Substitutions in an antibody Fv against LsrG

The target is the autoinducer 2-degrading protein LsrG from Alphaproteobacteria.

Target sequence: MYAVCVTFHIRPDAFDKFLRRMHQQADDSLSKEEGCHRFDVCHDGGLSSAIFLYELYEDRRAFELHSESEHFLAFDAEVSGWTLKKEVSTFENVRPGGP

Starting Fv, with the heavy and light chains each numbered sequentially: VH: EVQLVESGGGLVQPGGSLRLSCAASGFKLSYFYMNWVRQAPGKGLEWVGEIKLPGEDGTTHYAESVKGRFTISRDDSKNSLYLQMNSLKTEDTAVYYCARERDKGAYPGSPFNGLNPWGQGTTVTVSS VL: DIVMTQTPLSLSVTPGQPASISCKSSQSLDQNSVFTGFNWVLQKPGQSPQRLIYEVSNRSSGVPDRFSGSGSGTDFTLKISRVEAEDVGVYYCMQNVGRITFGQGTKLEIK

A model of the two together, with the target as the first chain:
């Protein structure tokens, strides 16, 4: 398992549309990528204008395929003008906590 | 299959103008930052400028040596990048390359990071 | 702009021997914990530049494992464990943390 944690810091005036687009990206990853096992979208309702992602992949290669996918490239290009900062952490050692 | 091909180079007099093209295949140009880099005869590589994503209003940045004279644009319907060069100087004589760049917020270790691919180059000679 | 300084500027190596190229940046390239914008570019004789190593140590597809990159902060190194004839060319370090800048280049020759 390979975990990817992302925090987006978003222009406050773009938070709602970013969140809608982010939900679509999460659905696309889960439906179109066999190696994407979990894609959680976490936020505080826009108070901090930030979104946290927990992404779980089969392995590092599965995450590389995600980063190369058409649906992700389209998402990334669309939200780039709304994004102030993106922070990413990756973990090669994961003990999944549920079914 | 990912490829960039420059064209439009040639001989031009000082003060003249020239428009370079860079045709992309195997990827969508609108998903990436694009850069122009030049190399004067016998010299190293010099960055010329960049164009950001359409979602970032196609913002451009230029090296000080070319600012106000060169303009980068793109036509996503033709999957092509352009460099309009005006008020050319003999110092602008170089091979001009286009190169694809992922924005700096890309994931660590992504194979899109850095400048890749590069085109084959097109030669501009500014001489009287 | 971030100044990139390469040493040596020229390197003549017997085939099968190691080679090492140093690059120093005028400011730290590790300011973003997600991204270290340091790269090596190779230009073989008569060819366009090509990405050799990206993000300090990742080899581009098709680059042999005799090439390795390392470093952090302001100090970066490219090593070739056993130089071969096809390795001749000019090696540039490059940063894309800010406006892209290149080192002066290191010409590698076989003696």

Every structure and every statement about binding here comes from a computed prediction of the interface, not from measurement.

Design 1 makes heavy G55Q and E56H in CDR-H2, where G55 grazes target G81 and E56 hydrogen-bonds to and rests against target S80. It is a poorer predicted binder than the starting Fv, which remains the baseline. Q55 bonds to the target A77 backbone and H56 still engages S80, but light V34 loses target V88. These contacts do not clearly explain the decline.

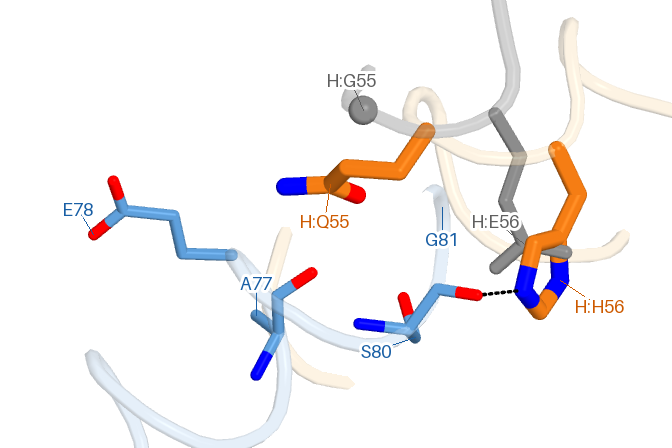
Heavy G55Q and E56H near target A77, S80 and G81, with old side chains in gray, new ones in orange and target residues in blue. Here and below, any dashes link polar atoms that lie close in one sampled model; only those that persist from model to model count as bonds in the text.

Design 2 pairs heavy L53S with G55T in the same loop, where L53 lies against target A77. Predicted affinity is much lower, and the complex cannot be modelled reliably. Loss of the nonpolar leucine contact or crowding by the branched threonine could be responsible.

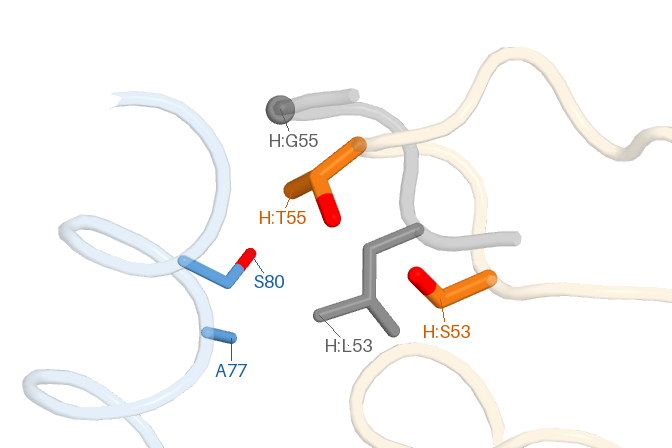
Heavy L53S and G55T near target A77 and S80.

Design 3 combines heavy G55S with A106I in CDR-H3, replacing residues that only brush target G81 and K86, respectively. It is predicted to bind better, and both substitutions enter the baseline. S55 hydrogen-bonds to target S80 and the A77 backbone and touches E78, while I106 packs against K86; light V34 loses target V88. The small hydroxyl side chain and the added nonpolar surface may both contribute.

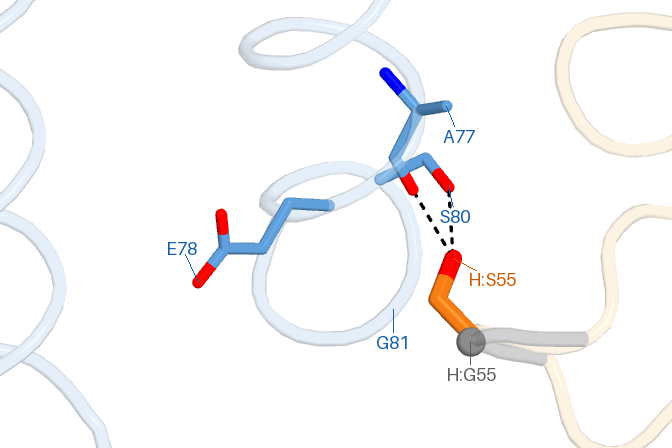
Heavy G55S beside target A77, E78, S80 and G81.

Design 4 introduces heavy S55N and Y107L. S55 holds the contacts just described, and Y107 in CDR-H3 lies against target F63, F72 and K86, with a hydrogen bond to K86. The pair is computed to be unfavorable. N55 bonds only to the target E78 backbone, and L107 keeps the phenylalanines but loses K86, suggesting that the original polar contacts matter at one or both sites.

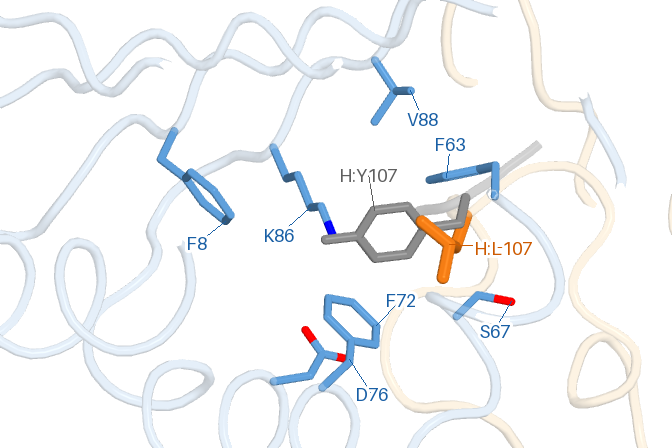
Heavy Y107L among target F63, F72, K86 and V88.

Design 5 carries heavy D103H and L115M in CDR-H3. D103 sits near the like-charged target D76, while L115 has no persistent target contact. Predicted affinity is essentially unchanged, so neither is kept. H103 hydrogen-bonds to and packs against D76, and M115 remains unengaged. Relief of charge repulsion would be expected to help, so the gain may be small or offset by the methionine.

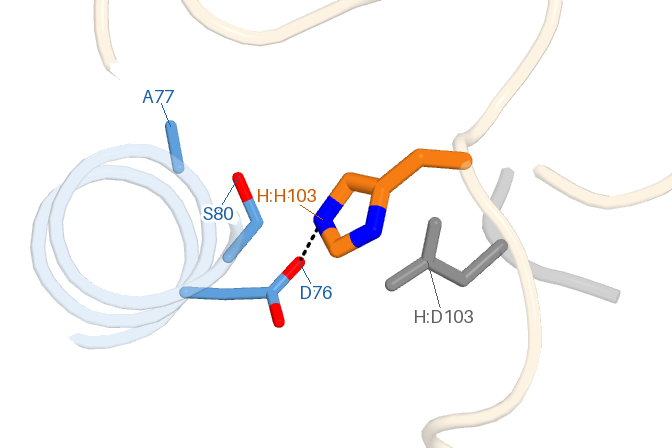
Heavy D103H near target D76, A77 and S80.

Design 6 makes heavy S55M and G109Q. The serine bonds to target A77 and S80, and G109 in CDR-H3 skims target R60 and E64. This design is predicted to bind worse. Q109 packs against R60, while M55 touches target E78 without the serine's hydrogen bonds, a plausible source of the loss.

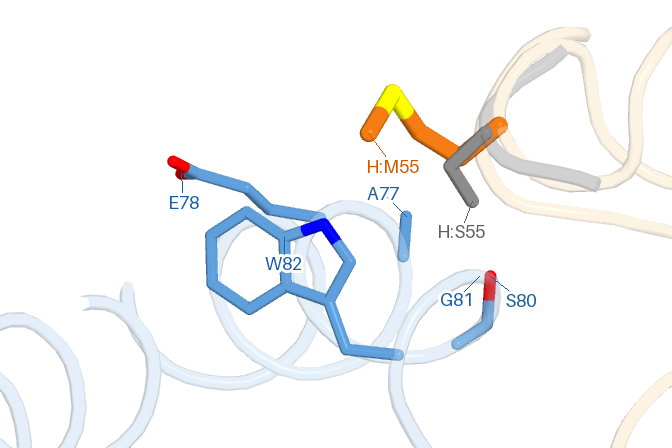
Heavy S55M beside target A77, E78, S80 and W82.

Design 7 alters CDR-H3 with heavy R102Q and S110H. R102 forms a salt bridge with target D76, and S110 makes marginal contact with target S67. The result is a far poorer predicted binder with no dependable binding geometry. Neutral glutamine cannot preserve the salt bridge, although the larger histidine may also interfere.

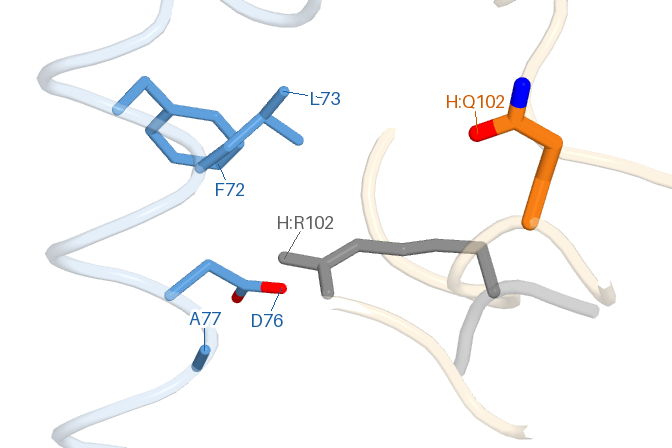
Heavy R102Q near target F72, L73 and D76.

Design 8 combines heavy F32M in CDR-H1 with I106W, replacing residues that rest on target L73 and K86, respectively. Predicted binding is about the same, and the baseline stands. M32 loses steady contact, whereas W106 spreads over target T83 and K86. The effects may cancel, or both may be minor.

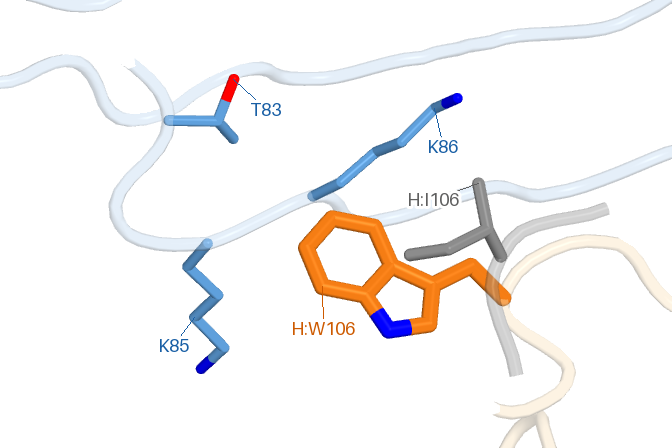
Heavy I106W beside target T83, K85 and K86.

Design 9 introduces heavy E56Y and Y107W. E56 bonds to target S80, and Y107 contacts target F63, F72 and K86. Predicted affinity is lower. Y56 bonds to the S80 backbone, and W107 reaches target V6 and F8 and bonds to D76, but gives up F63 and the K86 bond. Elsewhere, heavy S55 bonds to the target G81 backbone, light V34 regains V88 and heavy F32 loses L73. The larger rings may gain contacts at the expense of overall fit.

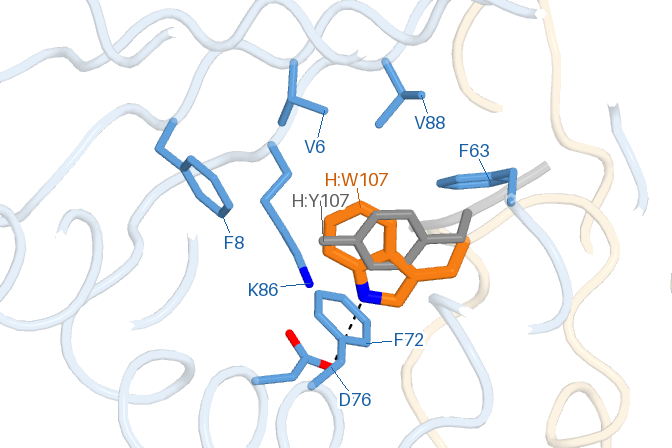
Heavy Y107W among target V6, F8, F63, F72, D76 and K86.

Design 10 pairs heavy E56Y, again replacing a partner of target S80, with S30F at a CDR-H1 position that just reaches target A77. The combination is computed to be strongly unfavorable and yields no trustworthy pose. Since Y56 is accommodated in design 9, the bulk of F30 is a possible cause, though it is not tested alone.

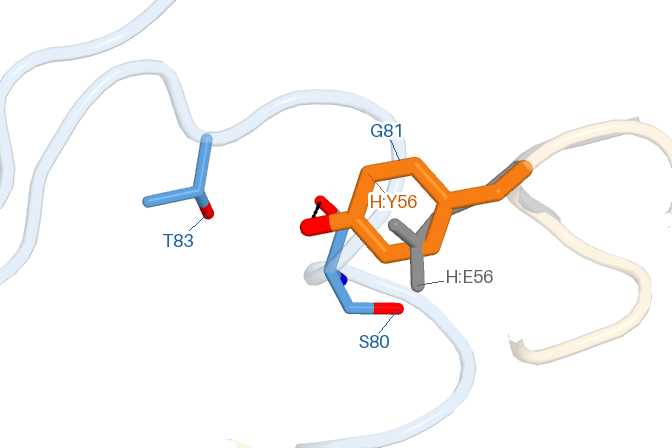
Heavy E56Y near target S80, G81 and T83.

Design 11 makes heavy Y31L and R102K. Y31 in CDR-H1 lies along target E70, L73, A74 and A77 and hydrogen-bonds to E70, while R102 pairs with D76. The design is predicted to bind worse. K102 keeps the salt bridge and touches L73, and light V34 regains target V88, but L31 retains only A77. Losing the tyrosine's broad coverage of the helix is a likely cost.

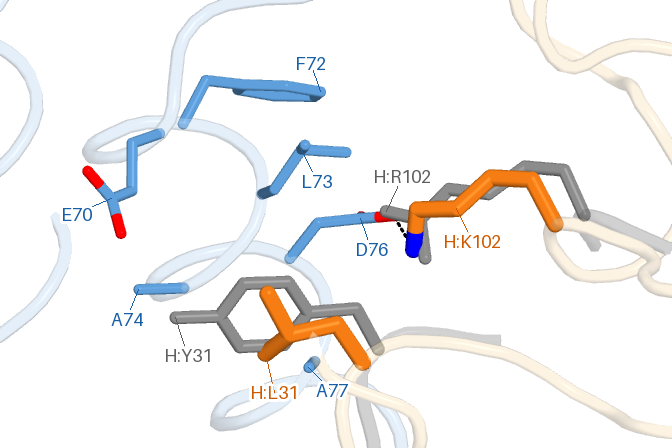
Heavy Y31L and R102K along target E70, L73, A74, D76 and A77.

Design 12 carries heavy S55G and R102G, removing the hydroxyl that bonds to target A77 and S80 and the charge that pairs with D76. Predicted affinity is far lower. G55 only grazes target G81, G102 has no lasting contact, and the Fv shifts, with heavy Y107 leaving target K86 for S67. The removed side chains probably help hold the loops in position.

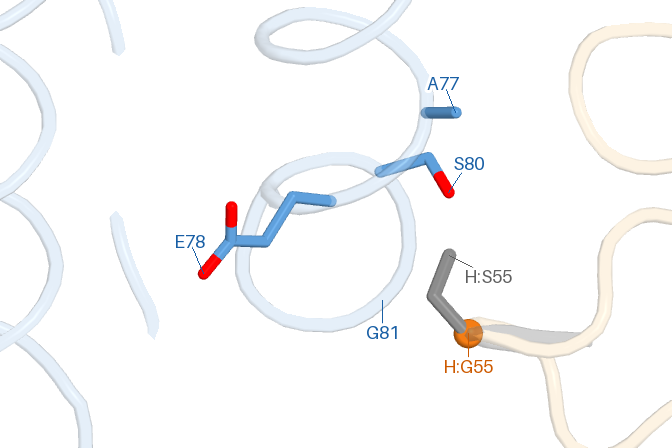
Heavy S55G beside target A77, E78, S80 and G81.

Design 13 introduces heavy Y31D and R102H, replacing the ring that spans target E70 to A77 and the salt-bridge partner of D76. It is a much poorer predicted binder, and its placement on the target is uncertain. Aspartate may repel E70, and the shorter, mostly neutral histidine is unlikely to reproduce arginine's charge pairing.

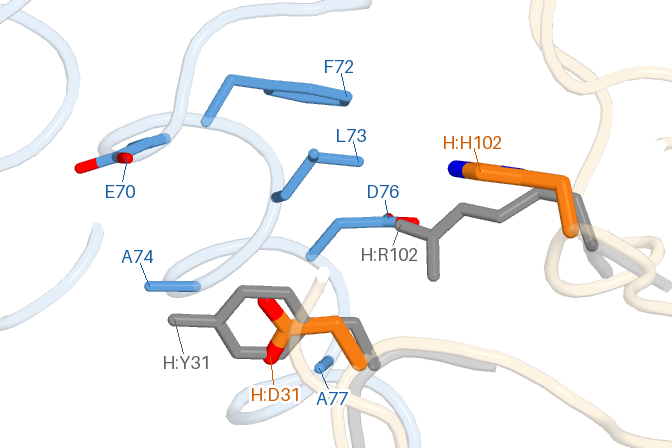
Heavy Y31D and R102H along target E70, L73, D76 and A77.

Design 14 combines heavy D103H with F112L in CDR-H3. D103 lies close to the acidic target D76, and F112 rests on target E68 and L73. Predicted affinity is higher, and this design becomes the baseline. H103 hydrogen-bonds to target D76 and S80, and L112 preserves the E68 and L73 contacts. Heavy Y107 now packs against and bonds to D76, and heavy I106 reaches target V88. Because D103H brings no net gain in design 5, the smaller leucine may let the loop settle around D76, but neither substitution is isolated.

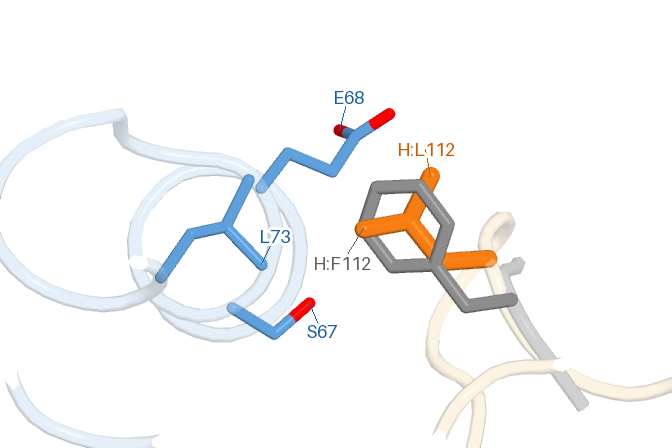
Heavy F112L near target S67, E68 and L73.

Design 15 makes heavy F32Y and G105F. F32 sits against target L73, while G105 in CDR-H3 has no stable target contact. The pair is computed to be unfavorable. F105 covers target T83 through K86, but Y32 scarcely reaches L73. Heavy E56 no longer packs against target S80, heavy R102 loses a baseline bond to the S67 backbone, and heavy I106 loses V88. The added bulk appears to disturb existing interactions.

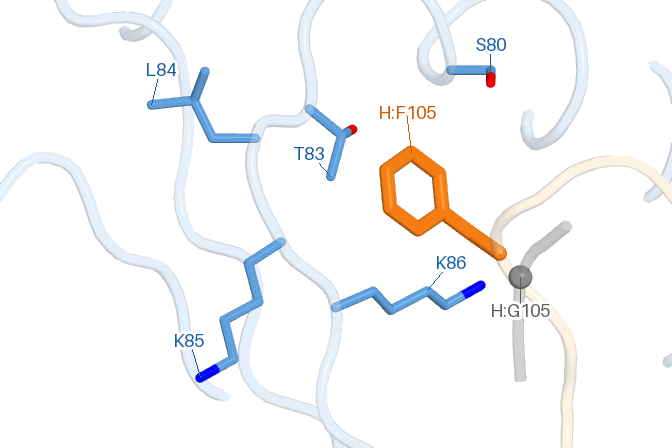
Heavy G105F beside target T83, L84, K85 and K86.

Design 16 pairs heavy F32Y, at the contact with target L73, with N113W at a CDR-H3 position that does not steadily touch the target. It is predicted to bind far worse. Y32 again nearly loses L73, and W113 finds no consistent partner. Heavy S55 loses target E78, and the bonds from heavy R102 to S67 and heavy H103 to S80 disappear, suggesting an indirect effect on loop shape.

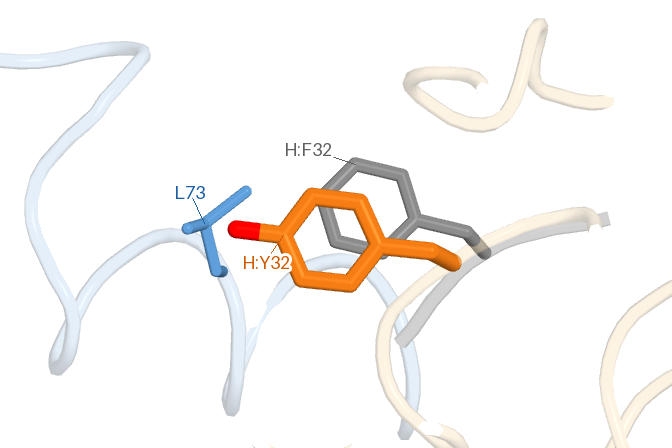
Heavy F32Y next to target L73.

Design 17 combines heavy G105F and N113W, both at positions without regular target contact. Predicted affinity is much lower. F105 lies against target T83, K85 and K86, while W113 remains unengaged. Heavy H103 and Y107 lose their bonds to target S80 and D76, respectively, and heavy I106 loses V88. Given the milder decline in design 15, the tryptophan is probably the more disruptive change.

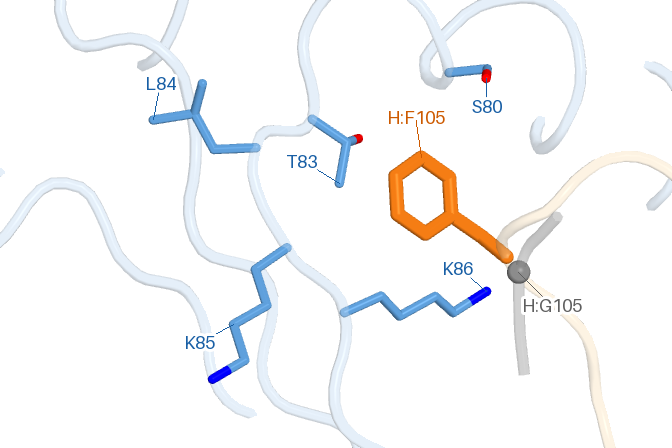
Heavy G105F near target S80, T83, K85 and K86.

Design 18 carries heavy I106A and N113W, shortening the side chain on target V88 and enlarging one with no steady partner. This is computed to be highly unfavorable. A106 only brushes target D76 and K86, while W113 now touches E68. Heavy Y107 trades target D76 for E55 and H66, and heavy H103 loses its S80 bond. Tryptophan may distort CDR-H3 even when it reaches the target, and losing the isoleucine may add to the cost.

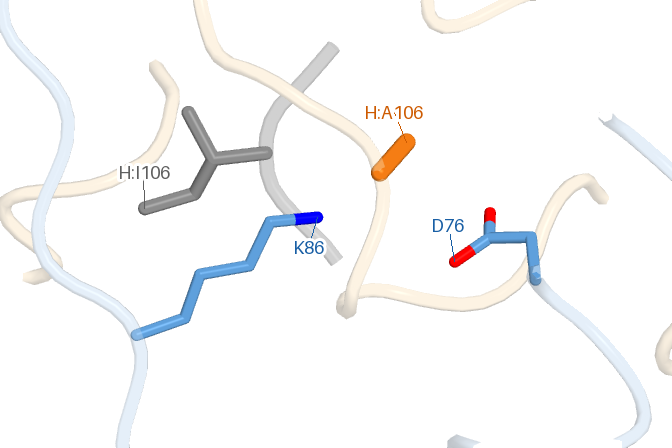
Heavy I106A near target D76 and K86, with the old binder overlaid on the new pose.

The best design overall is design 14, which carries heavy G55S, D103H, A106I and F112L. It is a far better predicted binder than the starting Fv, and its interface is modelled with confidence.

Final sequence: VH: EVQLVESGGGLVQPGGSLRLSCAASGFKLSYFYMNWVRQAPGKGLEWVGEIKLPSEDGTTHYAESVKGRFTISRDDSKNSLYLQMNSLKTEDTAVYYCARERHKGIYPGSPLNGLNPWGQGTTVTVSS VL: DIVMTQTPLSLSVTPGQPASISCKSSQSLDQNSVFTGFNWVLQKPGQSPQRLIYEVSNRSSGVPDRFSGSGSGTDFTLKISRVEAEDVGVYYCMQNVGRITFGQGTKLEIK

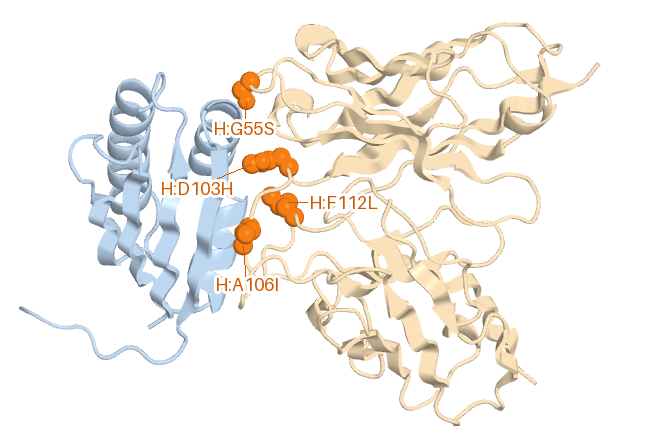
The whole final complex, with the target in pale blue, the binder in pale orange and side chains that differ from the start as orange spheres.

The predictions favor a binder that covers the helical target surface from E70 to S80 and complements its acidic residues, although paired substitutions leave individual preferences as inferences. Around target D76, they favor arginine at heavy 102, histidine rather than an acid at heavy 103 when accompanied by leucine at 112, and tyrosine at heavy 107, which combines a hydrogen bond with packing against target F72. Heavy K28 and Y31 engage target E70, and nonpolar heavy F32, L112 and L53 cover L73 and A77. A small hydrogen-bonding serine at heavy 55 suits the target A77 backbone, with heavy E56 beside it at S80. On the neighboring strand, target V88 takes nonpolar contacts from heavy I106, heavy P108 and light V34, and a backbone hydrogen bond from light N32.

The predictions most consistently disfavor designs that remove the positive charge at heavy 102 or place tryptophan at heavy 113. They also weigh against the tested designs that replace heavy Y31, L53, E56 or Y107, exceed serine's size at heavy 55, or put phenylalanine at heavy 30 or 105 or tyrosine at heavy 32. Extra contact from a larger side chain is not favored when it displaces the hydrogen bonds and packing already in place.